# Fitting a nanobody to the helical face of a RovC-like domain

A surface that mixes hydrophobic and charged side chains poses a chemical problem: a binder must cover the greasy parts without stranding the charges away from water or a polar partner. The site here, on a bacterial T6SS transcription factor RovC-like DNA binding domain-containing protein, is of this kind, with methionine, leucine and isoleucine lying beside arginine, aspartate and glutamate. All structures and binding outcomes described here are computed rather than measured.

Target sequence: MRVTISSLQDVPPQGAVVTEYDRRHMTQYMRLLDAAGEGASWQEAAQIILGLDAQKEPERVRLVHDAHLERARWLSSEGYRQLAAGRTG

Starting nanobody sequence: EVQLVESGGGVVQPGGSLRLSCAASGFTFSRYAMYWYRQAAGIERELIAYINVDGQIIYVDSVKGRFTISRDNSENTMYLQMNSLRAEDTGLYYCARGLTIRALLLLGIDDLDHWGQGTLVTVSS

Predicted structure:
Amino acid sequence: MRVTISSLQDVPPQGAVVTEYDRRHMTQYMRLLDAAGEGASWQEAAQIILGLDAQKEPERVRLVHDAHLERARWLSSEGYRQLAAGRTG
Amino acid sequence: EVQLVESGGGVVQPGGSLRLSCAASGFTFSRYAMYWYRQAAGIERELIAYINVDGQIIYVDSVKGRFTISRDNSENTMYLQMNSLRAEDTGLYYCARGLTIRALLLLGIDDLDHWGQGTLVTVSS
């Protein structure tokens, strides 16, 4: 099932556990990590991965991109820690 | 030219363990994120684990705590250690490499450009 742009929130639900929103956007999170690792600009990543137009709404688009990248980075660390330690959720 | 070759699959009882390998050639392995997917009969390939160039790791819920992904850039190889195997883990396991931004433009977010042939894991009593 392809993740659609119509399901994208500006900021992912925050929390110490993986949410249903996170599960639906897992591919996008991984692609955002890939783009960051390659050194792609936030404008390129947001347009290609999130379907947002950084020319029309640059401040909002940057916030959306950064929030999702931050969530992806948290998932890459917290998901493993939750499994190994059982500390949260 | 780009090649990904999985190995390490086999038949195992529930609760058992297997270690899969993905040997890469034809590209600069250390510059690409890597993925594990699996496919059970009659089901679409499902993403199970991810590791990027910085060593950041994501697992889907169904394998968390049981599977461990790792990579060895000096050997151009990614691994998947699978513990506490269950019948629902049965399937063909594929590795794939992550997309560059240009490949992502061409393929979209739902596909990857290079896949291995797969290695079969059967968990049966």
């Amino acid at each position: 099932m392809r993740v659609t742009i119509s399901s994208l929130q500006d900021v992912p639900p925050q929390g110490a556990v993986v949410t249903e929103y996170d599960r639906r956007h897992m591919t996008q999170y991984m692609r955002l990590l890939d783009a960051a690792g390659e050194g792609a600009s936030w404008q390129e990543a947001a347009q290609i991965i999130l379907g947002l137009d950084a020319q029309k709404e640059p401040e909002r688009v940057r916030l959306v991109h950064d929030a999702h990248l931050e969530r992806a980075r948290w998932l890459s660390s917290e998901g493993y820690r939750q499994l190994a330690a059982g500390r949260t959720g | 030219e780009v090649q990904l070759v999985e190995s390490g699959g086999g038949v195992v009882q529930p609760g058992g363990s297997l270690r899969l390998s993905c040997a890469a050639s034809g590209f600069t392995f250390s510059r690409y994120a890597m993925y594990w997917y699996r496919q059970a009969a009659g089901i679409e390939r499902e993403l199970i684990a991810y590791i990027n160039v910085d060593g950041q790791i994501i697992y889907v819920d169904s394998v968390k705590g049981r599977f461990t992904i790792s990579r060895d850039n000096s050997e151009n190889t990614m691994y998947l250690q699978m513990n506490s195997l269950r019948a629902e883990d049965t399937g063909l396991y594929y590795c794939a490499r992550g997309l560059t931004i240009r490949a992502l433009l061409l393929l979209g977010i739902d596909d990857l450009d290079h896949w291995g042939q797969g290695t079969l894991v059967t968990v049966s009593s």

Residues are numbered sequentially along each chain, not by an antibody scheme. Every swap is made in the nanobody, whose binding loops are CDR1, CDR2 and CDR3. Each design is compared with the template, the best design so far, beginning with the starting sequence.

## 1. Glutamine in place of Asp54, arginine in place of Gly98

When these swaps are introduced into the template, predicted binding is greatly improved. In CDR2, Asp54 has no steady contact, and Gln54 only grazes target Gly37. In CDR3, Gly98 brushes target Asp34, whereas Arg98 lies against target Arg31. Both arginines are positive, but their flat ends can stack.

The pose shifts too. Among other changes, the backbone of binder Leu99 gains a hydrogen bond to target Arg31 as binder Tyr35 loses one, and binder Ile101 moves from target Ala40 onto Asp34. This design alone cannot divide the credit, and both swaps are carried forward.

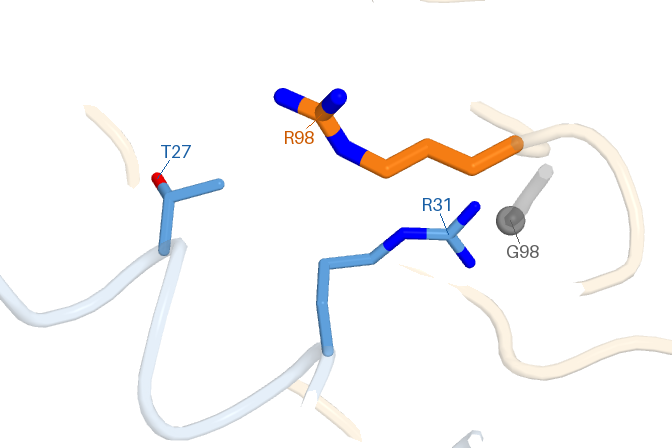
Arginine in place of Gly98 near target Thr27 and Arg31, with the old binder laid onto the new pose, the old side chain gray, the new one orange and target residues blue. Here and below, any dashes link polar atoms that lie close in one sampled model; some don't hold up in repeat predictions, and the text doesn't count them.

## 2. Valine in place of Tyr50

With valine here, the modelled complex seems far more loosely bound. Tyr50, in CDR2, covers target Met30, Leu33 and Asp34, and hydrogen-bonds to Asp34 and the Met30 backbone. The valine variant cannot be placed reliably on the target, probably because it lacks both the broad ring and the hydroxyl.

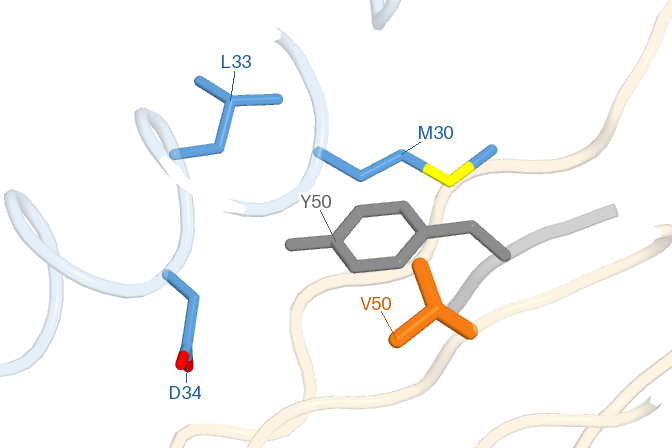
Valine in place of Tyr50, with target Met30, Leu33 and Asp34.

## 3. Glutamine in place of Arg98

Once glutamine is introduced, the nanobody becomes a much weaker binder in the prediction. Gln98 still rests on target Arg31 and removes the pairing of like charges, yet binder Leu99 loses its backbone hydrogen bond to that residue. Arginine may help position CDR3 in a way that outweighs any repulsion.

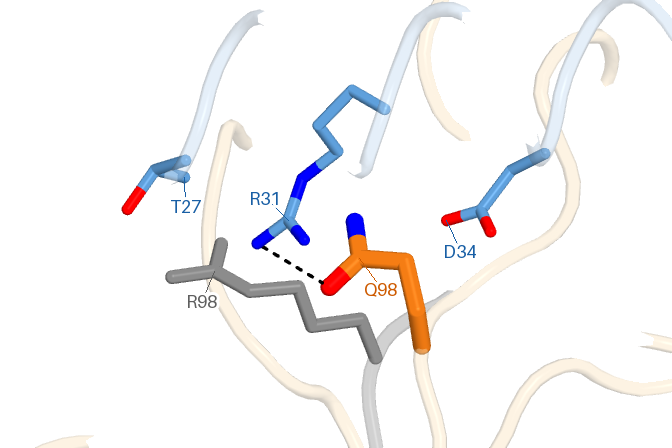
Glutamine in place of Arg98, with target Thr27, Arg31 and Asp34.

## 4. Serine in place of Ala33

The serine variant is predicted to behave as an improved binder. Ala33, in CDR1, only just reaches target Asp34, while Ser33 forms a hydrogen bond to it. The added hydroxyl likely gives the carboxylate a partner at little cost in space. Ser33 joins the template.

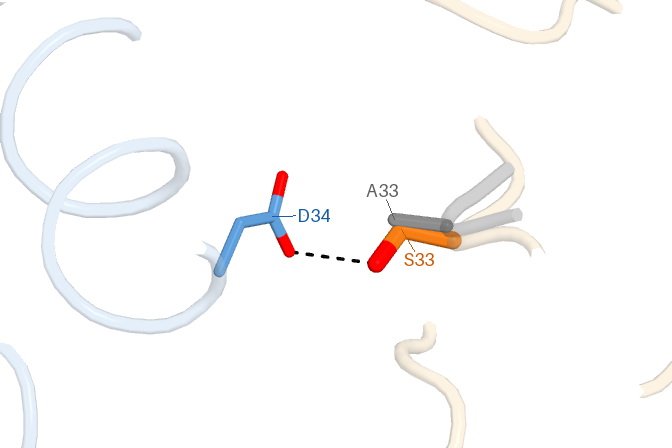
Serine in place of Ala33, with target Asp34.

## 5. Arginine in place of Tyr50

Against the target, this swap is expected to make for a far worse binder. Arginine could in principle pair with target Asp34, but no dependable pose emerges. As with valine, the likely loss is a rigid ring that covers target Met30 and Leu33 while holding a hydrogen-bonding group in position.

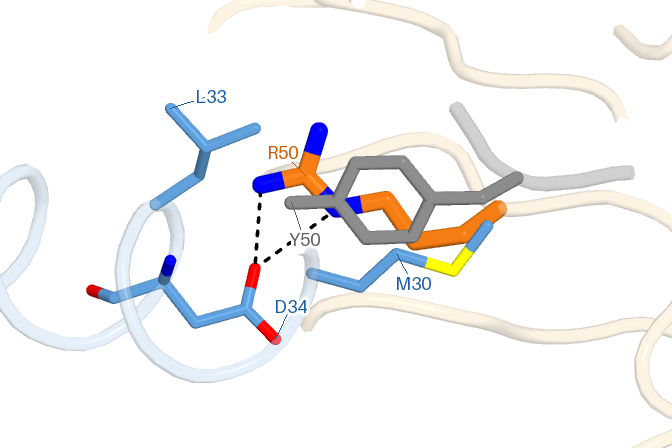
Arginine in place of Tyr50, with target Met30, Leu33 and Asp34.

## 6. Isoleucine in place of Leu104

When isoleucine enters the template at this CDR3 position, predicted binding is weakened. Both isomers lean on target Ile48, and binder Ile101 even gains a contact there. The contacts do not explain the decline.

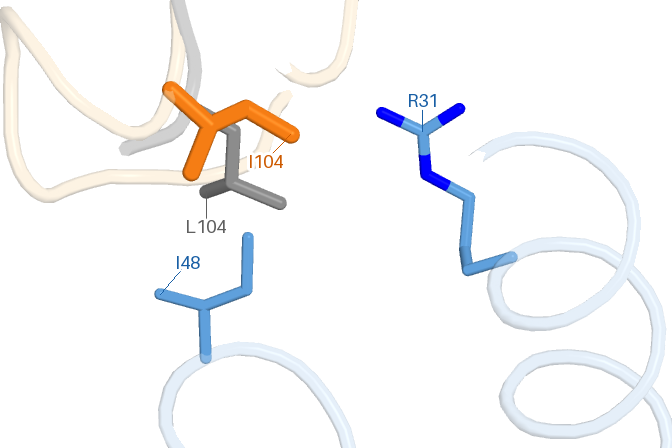
Isoleucine in place of Leu104, with target Arg31 and Ile48.

## 7. Lysine in place of Ile101

With lysine here, the computed complex seems much more loosely bound. Ile101, in CDR3, sits against target Asp34, Ala35 and Glu38 and makes a backbone hydrogen bond to Glu38, whereas Lys101 merely skims Glu38. Binder Leu99 and Arg102 lose their backbone hydrogen bonds to the target, and binder Leu105 leaves target Ile48. A compact hydrophobic side chain appears to seat this whole stretch of loop.

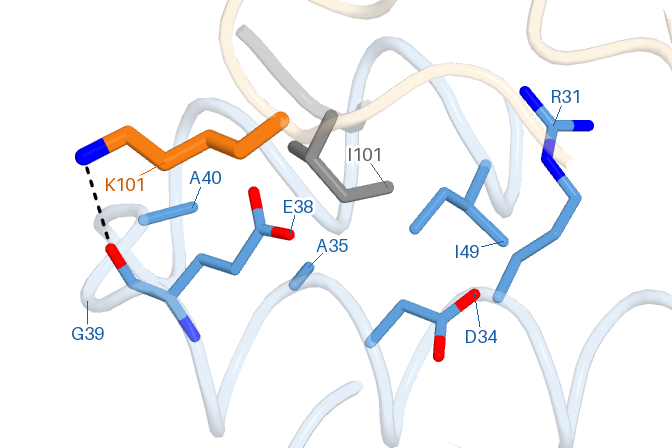
Lysine in place of Ile101, with target residues including Asp34, Ala35 and Glu38.

## 8. Tryptophan in place of Tyr59, histidine in place of Thr100

Once both swaps are made, the nanobody is predicted to become a far weaker binder. Tyr59, in CDR2, has no lasting contact, and Trp59 scarcely reaches target Met26. In CDR3, His100 gives up the light contacts of Thr100 with target Arg31 and Glu38. Binder Ile101 no longer nestles against target Asp34 and Glu38, and binder Arg102 loses its backbone bond to the latter. This suggests a disturbed CDR3, though neither swap is tested alone.

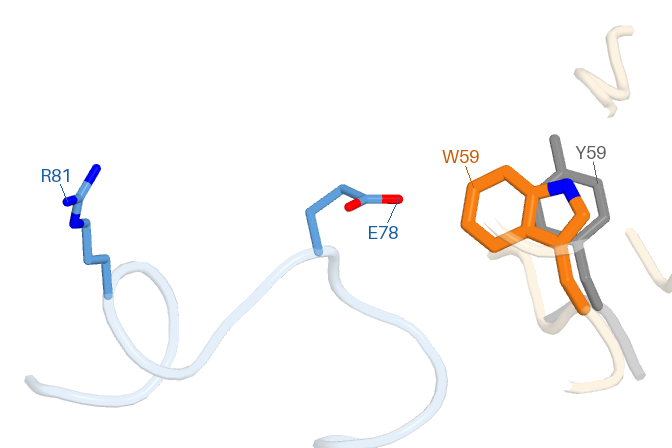
Tryptophan in place of Tyr59, with target Glu78 and Arg81.

## 9. Tyrosines in place of Arg102 and Leu104

This double variant behaves as a severely compromised binder in the prediction. The backbone hydrogen bond from Arg102 to target Glu38 dwindles to a faint touch with Tyr102, while Tyr104 keeps leucine's contact with target Ile48. Binder Leu99 loses its bond to target Arg31, and binder Ile101 leaves target Asp34. Either ring, or both, may be displacing CDR3.

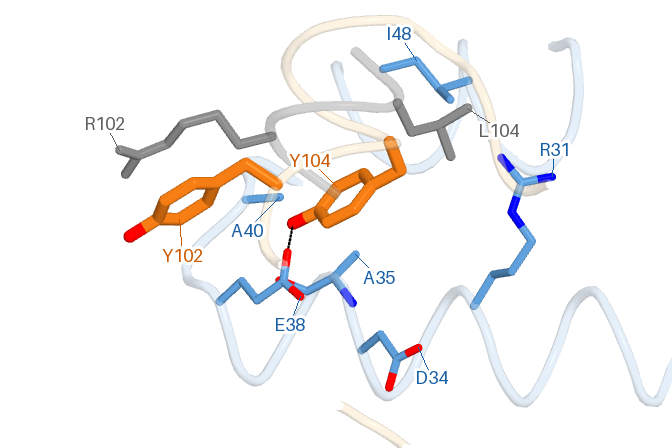
Tyrosines in place of Arg102 and Leu104, with target residues including Arg31, Glu38 and Ile48.

## 10. Glycine in place of Arg98, leucine in place of Asp113

Against the target, these CDR3 swaps make for a far worse predicted binder. Gly98 hardly meets target Arg31, and position 113 has no steady contact before or after. Binder Asp110 loses a salt bridge with target Arg31, binder Arg102 loses its bond to target Glu38, and binder Ile101 slides from target Asp34 to Ala40 and Ile48. The missing arginine is a plausible cause, but Leu113 could also alter the loop.

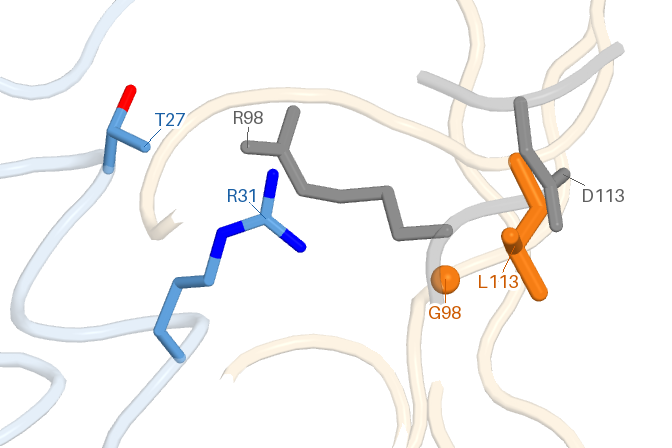
Glycine in place of Arg98 and leucine in place of Asp113, with target Thr27 and Arg31.

## 11. Glycine in place of Arg98

When glycine alone is introduced into the template, predicted binding is greatly weakened. Packing against target Arg31 gives way to a slight touch on target Asp34. Hydrogen bonds from binder Leu99 to target Arg31 and from binder Tyr50 to the target Met30 backbone disappear, and binder Ile101 slides as before. Gln54 is still present, so this design isolates the value of Arg98, which seems to hold CDR3 in register.

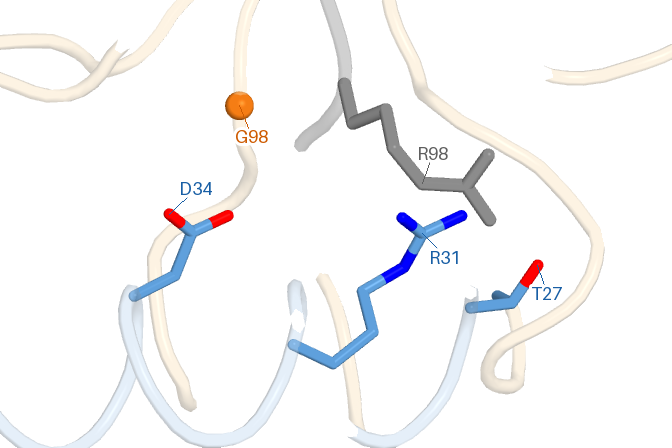
Glycine in place of Arg98, with target Thr27, Arg31 and Asp34.

## 12. Tyrosine in place of Ile58

With tyrosine here, the modelled complex seems far more loosely bound. Ile58, in CDR2, fits a largely hydrophobic patch formed by target Met26, Met30, Leu33, Leu75 and Ser76. The variant has no trustworthy pose, perhaps because the ring is too large for that space.

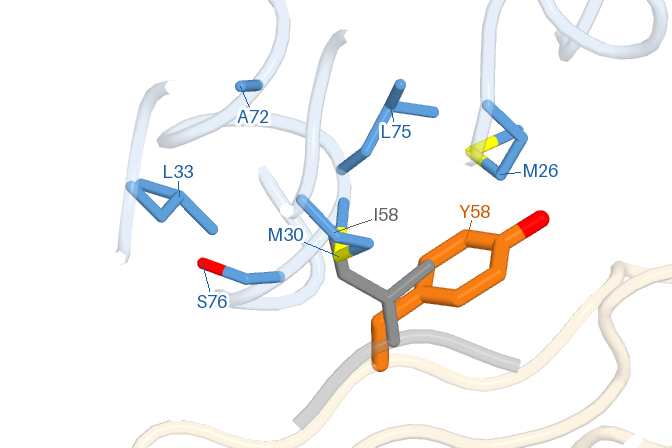
Tyrosine in place of Ile58, with target residues including Met26, Met30, Leu33 and Leu75.

## 13. Tryptophan in place of Tyr35

Once tryptophan is introduced, the nanobody is expected to become a tighter binder. Tyr35, in CDR1, contacts target Met30 and hydrogen-bonds to target Asp34. Trp35 gives up that bond but spreads across target Thr27, Met30 and Arg31, while binder Leu47 gains contact with target Met26. The wider ring probably repays the loss, especially as binder Ser33 and Tyr50 still partner the aspartate. Trp35 is carried forward.

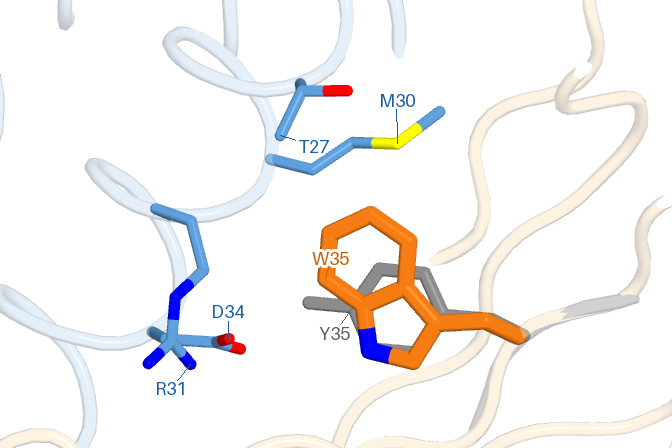
Tryptophan in place of Tyr35, with target Thr27, Met30, Arg31 and Asp34.

## 14. Arginine in place of Gln56

The arginine variant is predicted to behave as a badly compromised binder. Gln56, in CDR2, lightly touches target Leu33 and Ser76. Arg56 presses against the former and hydrogen-bonds to the latter, but brings its charge close to target Arg73. Repulsion may outweigh the new contacts, although binder Arg98 shows that the cost of like charges depends on their setting.

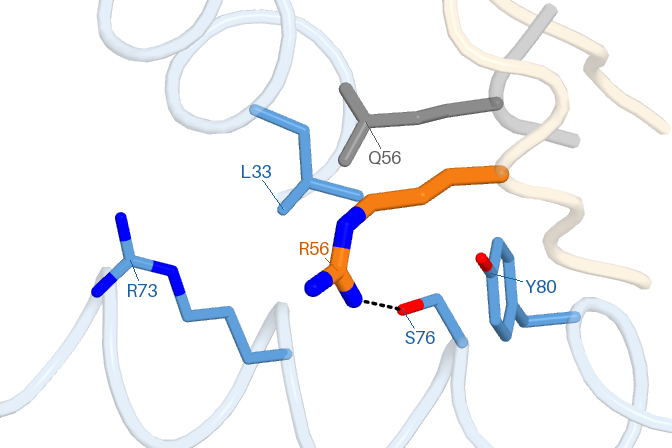
Arginine in place of Gln56, with target Leu33, Arg73, Ser76 and Tyr80.

## 15. Isoleucine in place of Trp35

Against the target, isoleucine makes for a much worse binder in the prediction. Trp35 spans target Thr27, Met30 and Arg31, whereas Ile35 holds no steady contact. Binder Leu47 leaves target Met26, and binder Arg102 loses its bond to target Glu38. A new salt bridge between binder Arg98 and target Asp34 does not compensate. Position 35 apparently needs reach as well as hydrophobicity.

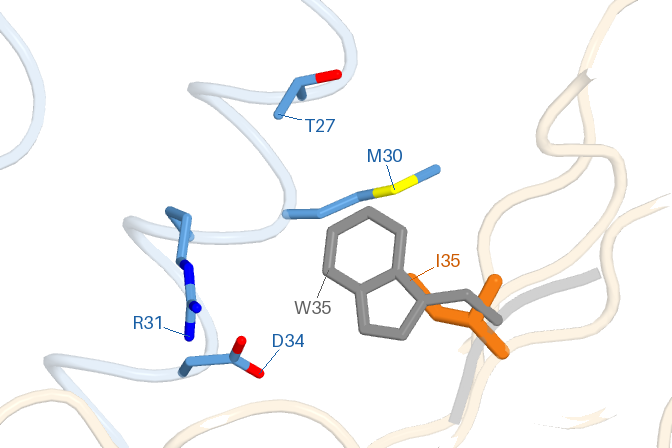
Isoleucine in place of Trp35, with target Thr27, Met30, Arg31 and Asp34.

## 16. Leucine in place of Ile101

When leucine is introduced into the template, computed binding is weakened. Leu101 keeps contact with target Ala35 but trades target Asp34 and Glu38 for Ala40, Glu44, Ala45 and Ile48. Binder Leu104 loses target Ile48, and the salt bridge from binder Asp110 to target Arg31 breaks. The different branching seems to steer this residue into its neighbour's place.

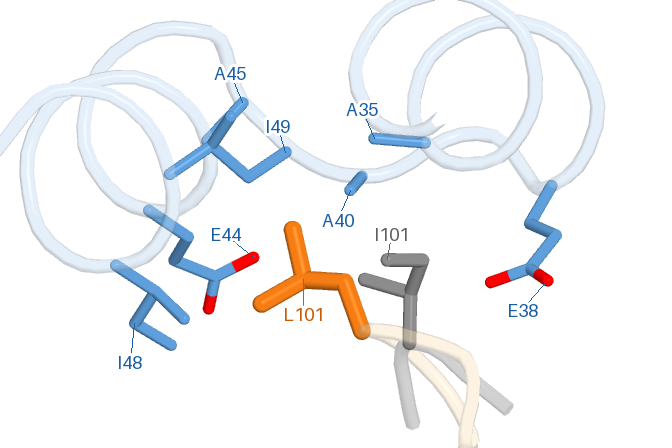
Leucine in place of Ile101, with target residues including Ala35, Glu38, Ala40 and Ile48.

## 17. Isoleucine in place of Leu105

With isoleucine here, the modelled complex seems about as tightly bound. Leu105, in CDR3, rests on target Glu44 and Ile48, and Ile105 retains only Glu44. The lost contact may matter little because binder Leu104 also covers target Ile48. The template keeps Leu105.

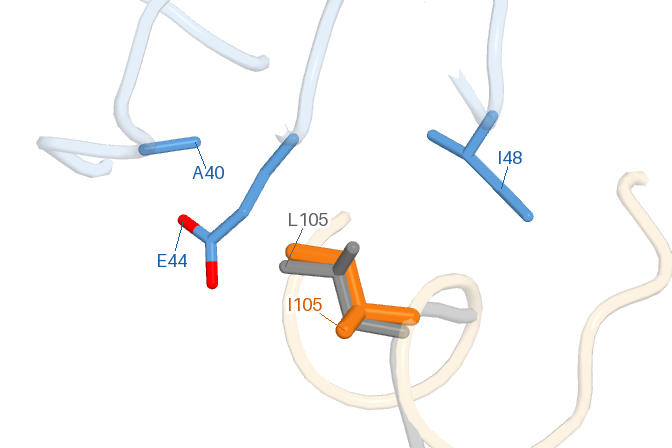
Isoleucine in place of Leu105, with target Ala40, Glu44 and Ile48.

## 18. Serine in place of Ile58, lysine in place of Leu99

Once both swaps are introduced, the nanobody is predicted to become a far weaker binder. In the template, Ile58 contacts target Met30, Leu33, Leu75 and Ser76, and the Leu99 backbone bonds to target Arg31. The variant's placement is too uncertain to assign contacts. Serine may leave the hydrophobic patch unfilled, or lysine may unsettle CDR3, and the two effects cannot be separated.

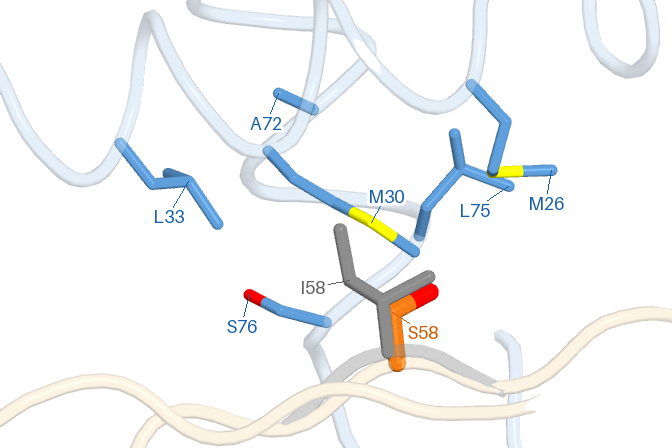
Serine in place of Ile58, with the variant laid onto the earlier design's pose, near target Met30, Leu33, Leu75 and Ser76.

## The best design and what this target wants

Design 13 ranks highest, with a confidently modelled interface and far better predicted binding than the start. It differs from the start by Ser33, Trp35, Gln54 and Arg98.

Final sequence: EVQLVESGGGVVQPGGSLRLSCAASGFTFSRYSMWWYRQAAGIERELIAYINVQGQIIYVDSVKGRFTISRDNSENTMYLQMNSLRAEDTGLYYCARRLTIRALLLLGIDDLDHWGQGTLVTVSS

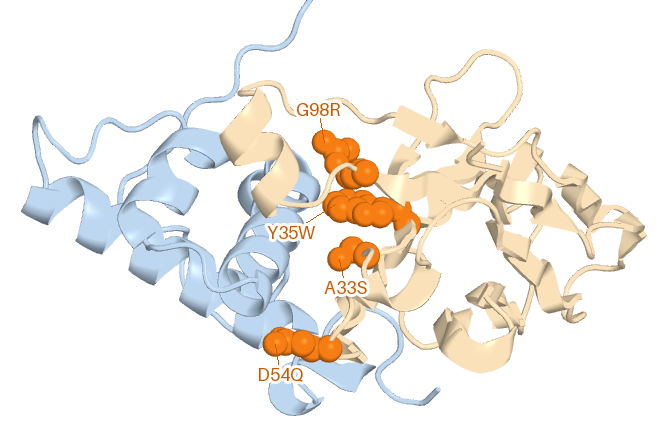
The whole final complex, with the target pale blue, the binder pale orange and side chains that differ from the start as orange spheres.

The predictions favor closely fitted hydrophobic cover around target Met30: a broad tryptophan at binder position 35, tyrosine at 50 and a compact isoleucine at 58. Beside this patch, they favor hydroxyl partners for target Asp34, supplied by binder Ser33 and Tyr50. Framework residues Leu47, Asp61 and Lys64 extend the modelled interface, but no swap tests them.

In CDR3, the predictions favor arginine at 98 against target Arg31, which also engages the binder's Leu99 backbone and Asp110. They prefer isoleucine at 101 and leucine at 104, where even an isomer is a step down, while 105 accepts either. They argue against shrinking 35 or 98, removing the ring at 50, adding one at 58, or placing positive charge at 56 or 101. Throughout, new contacts alone do not ensure better predicted binding, so judge each side chain also by the charges nearby and by its effect on the rest of its loop.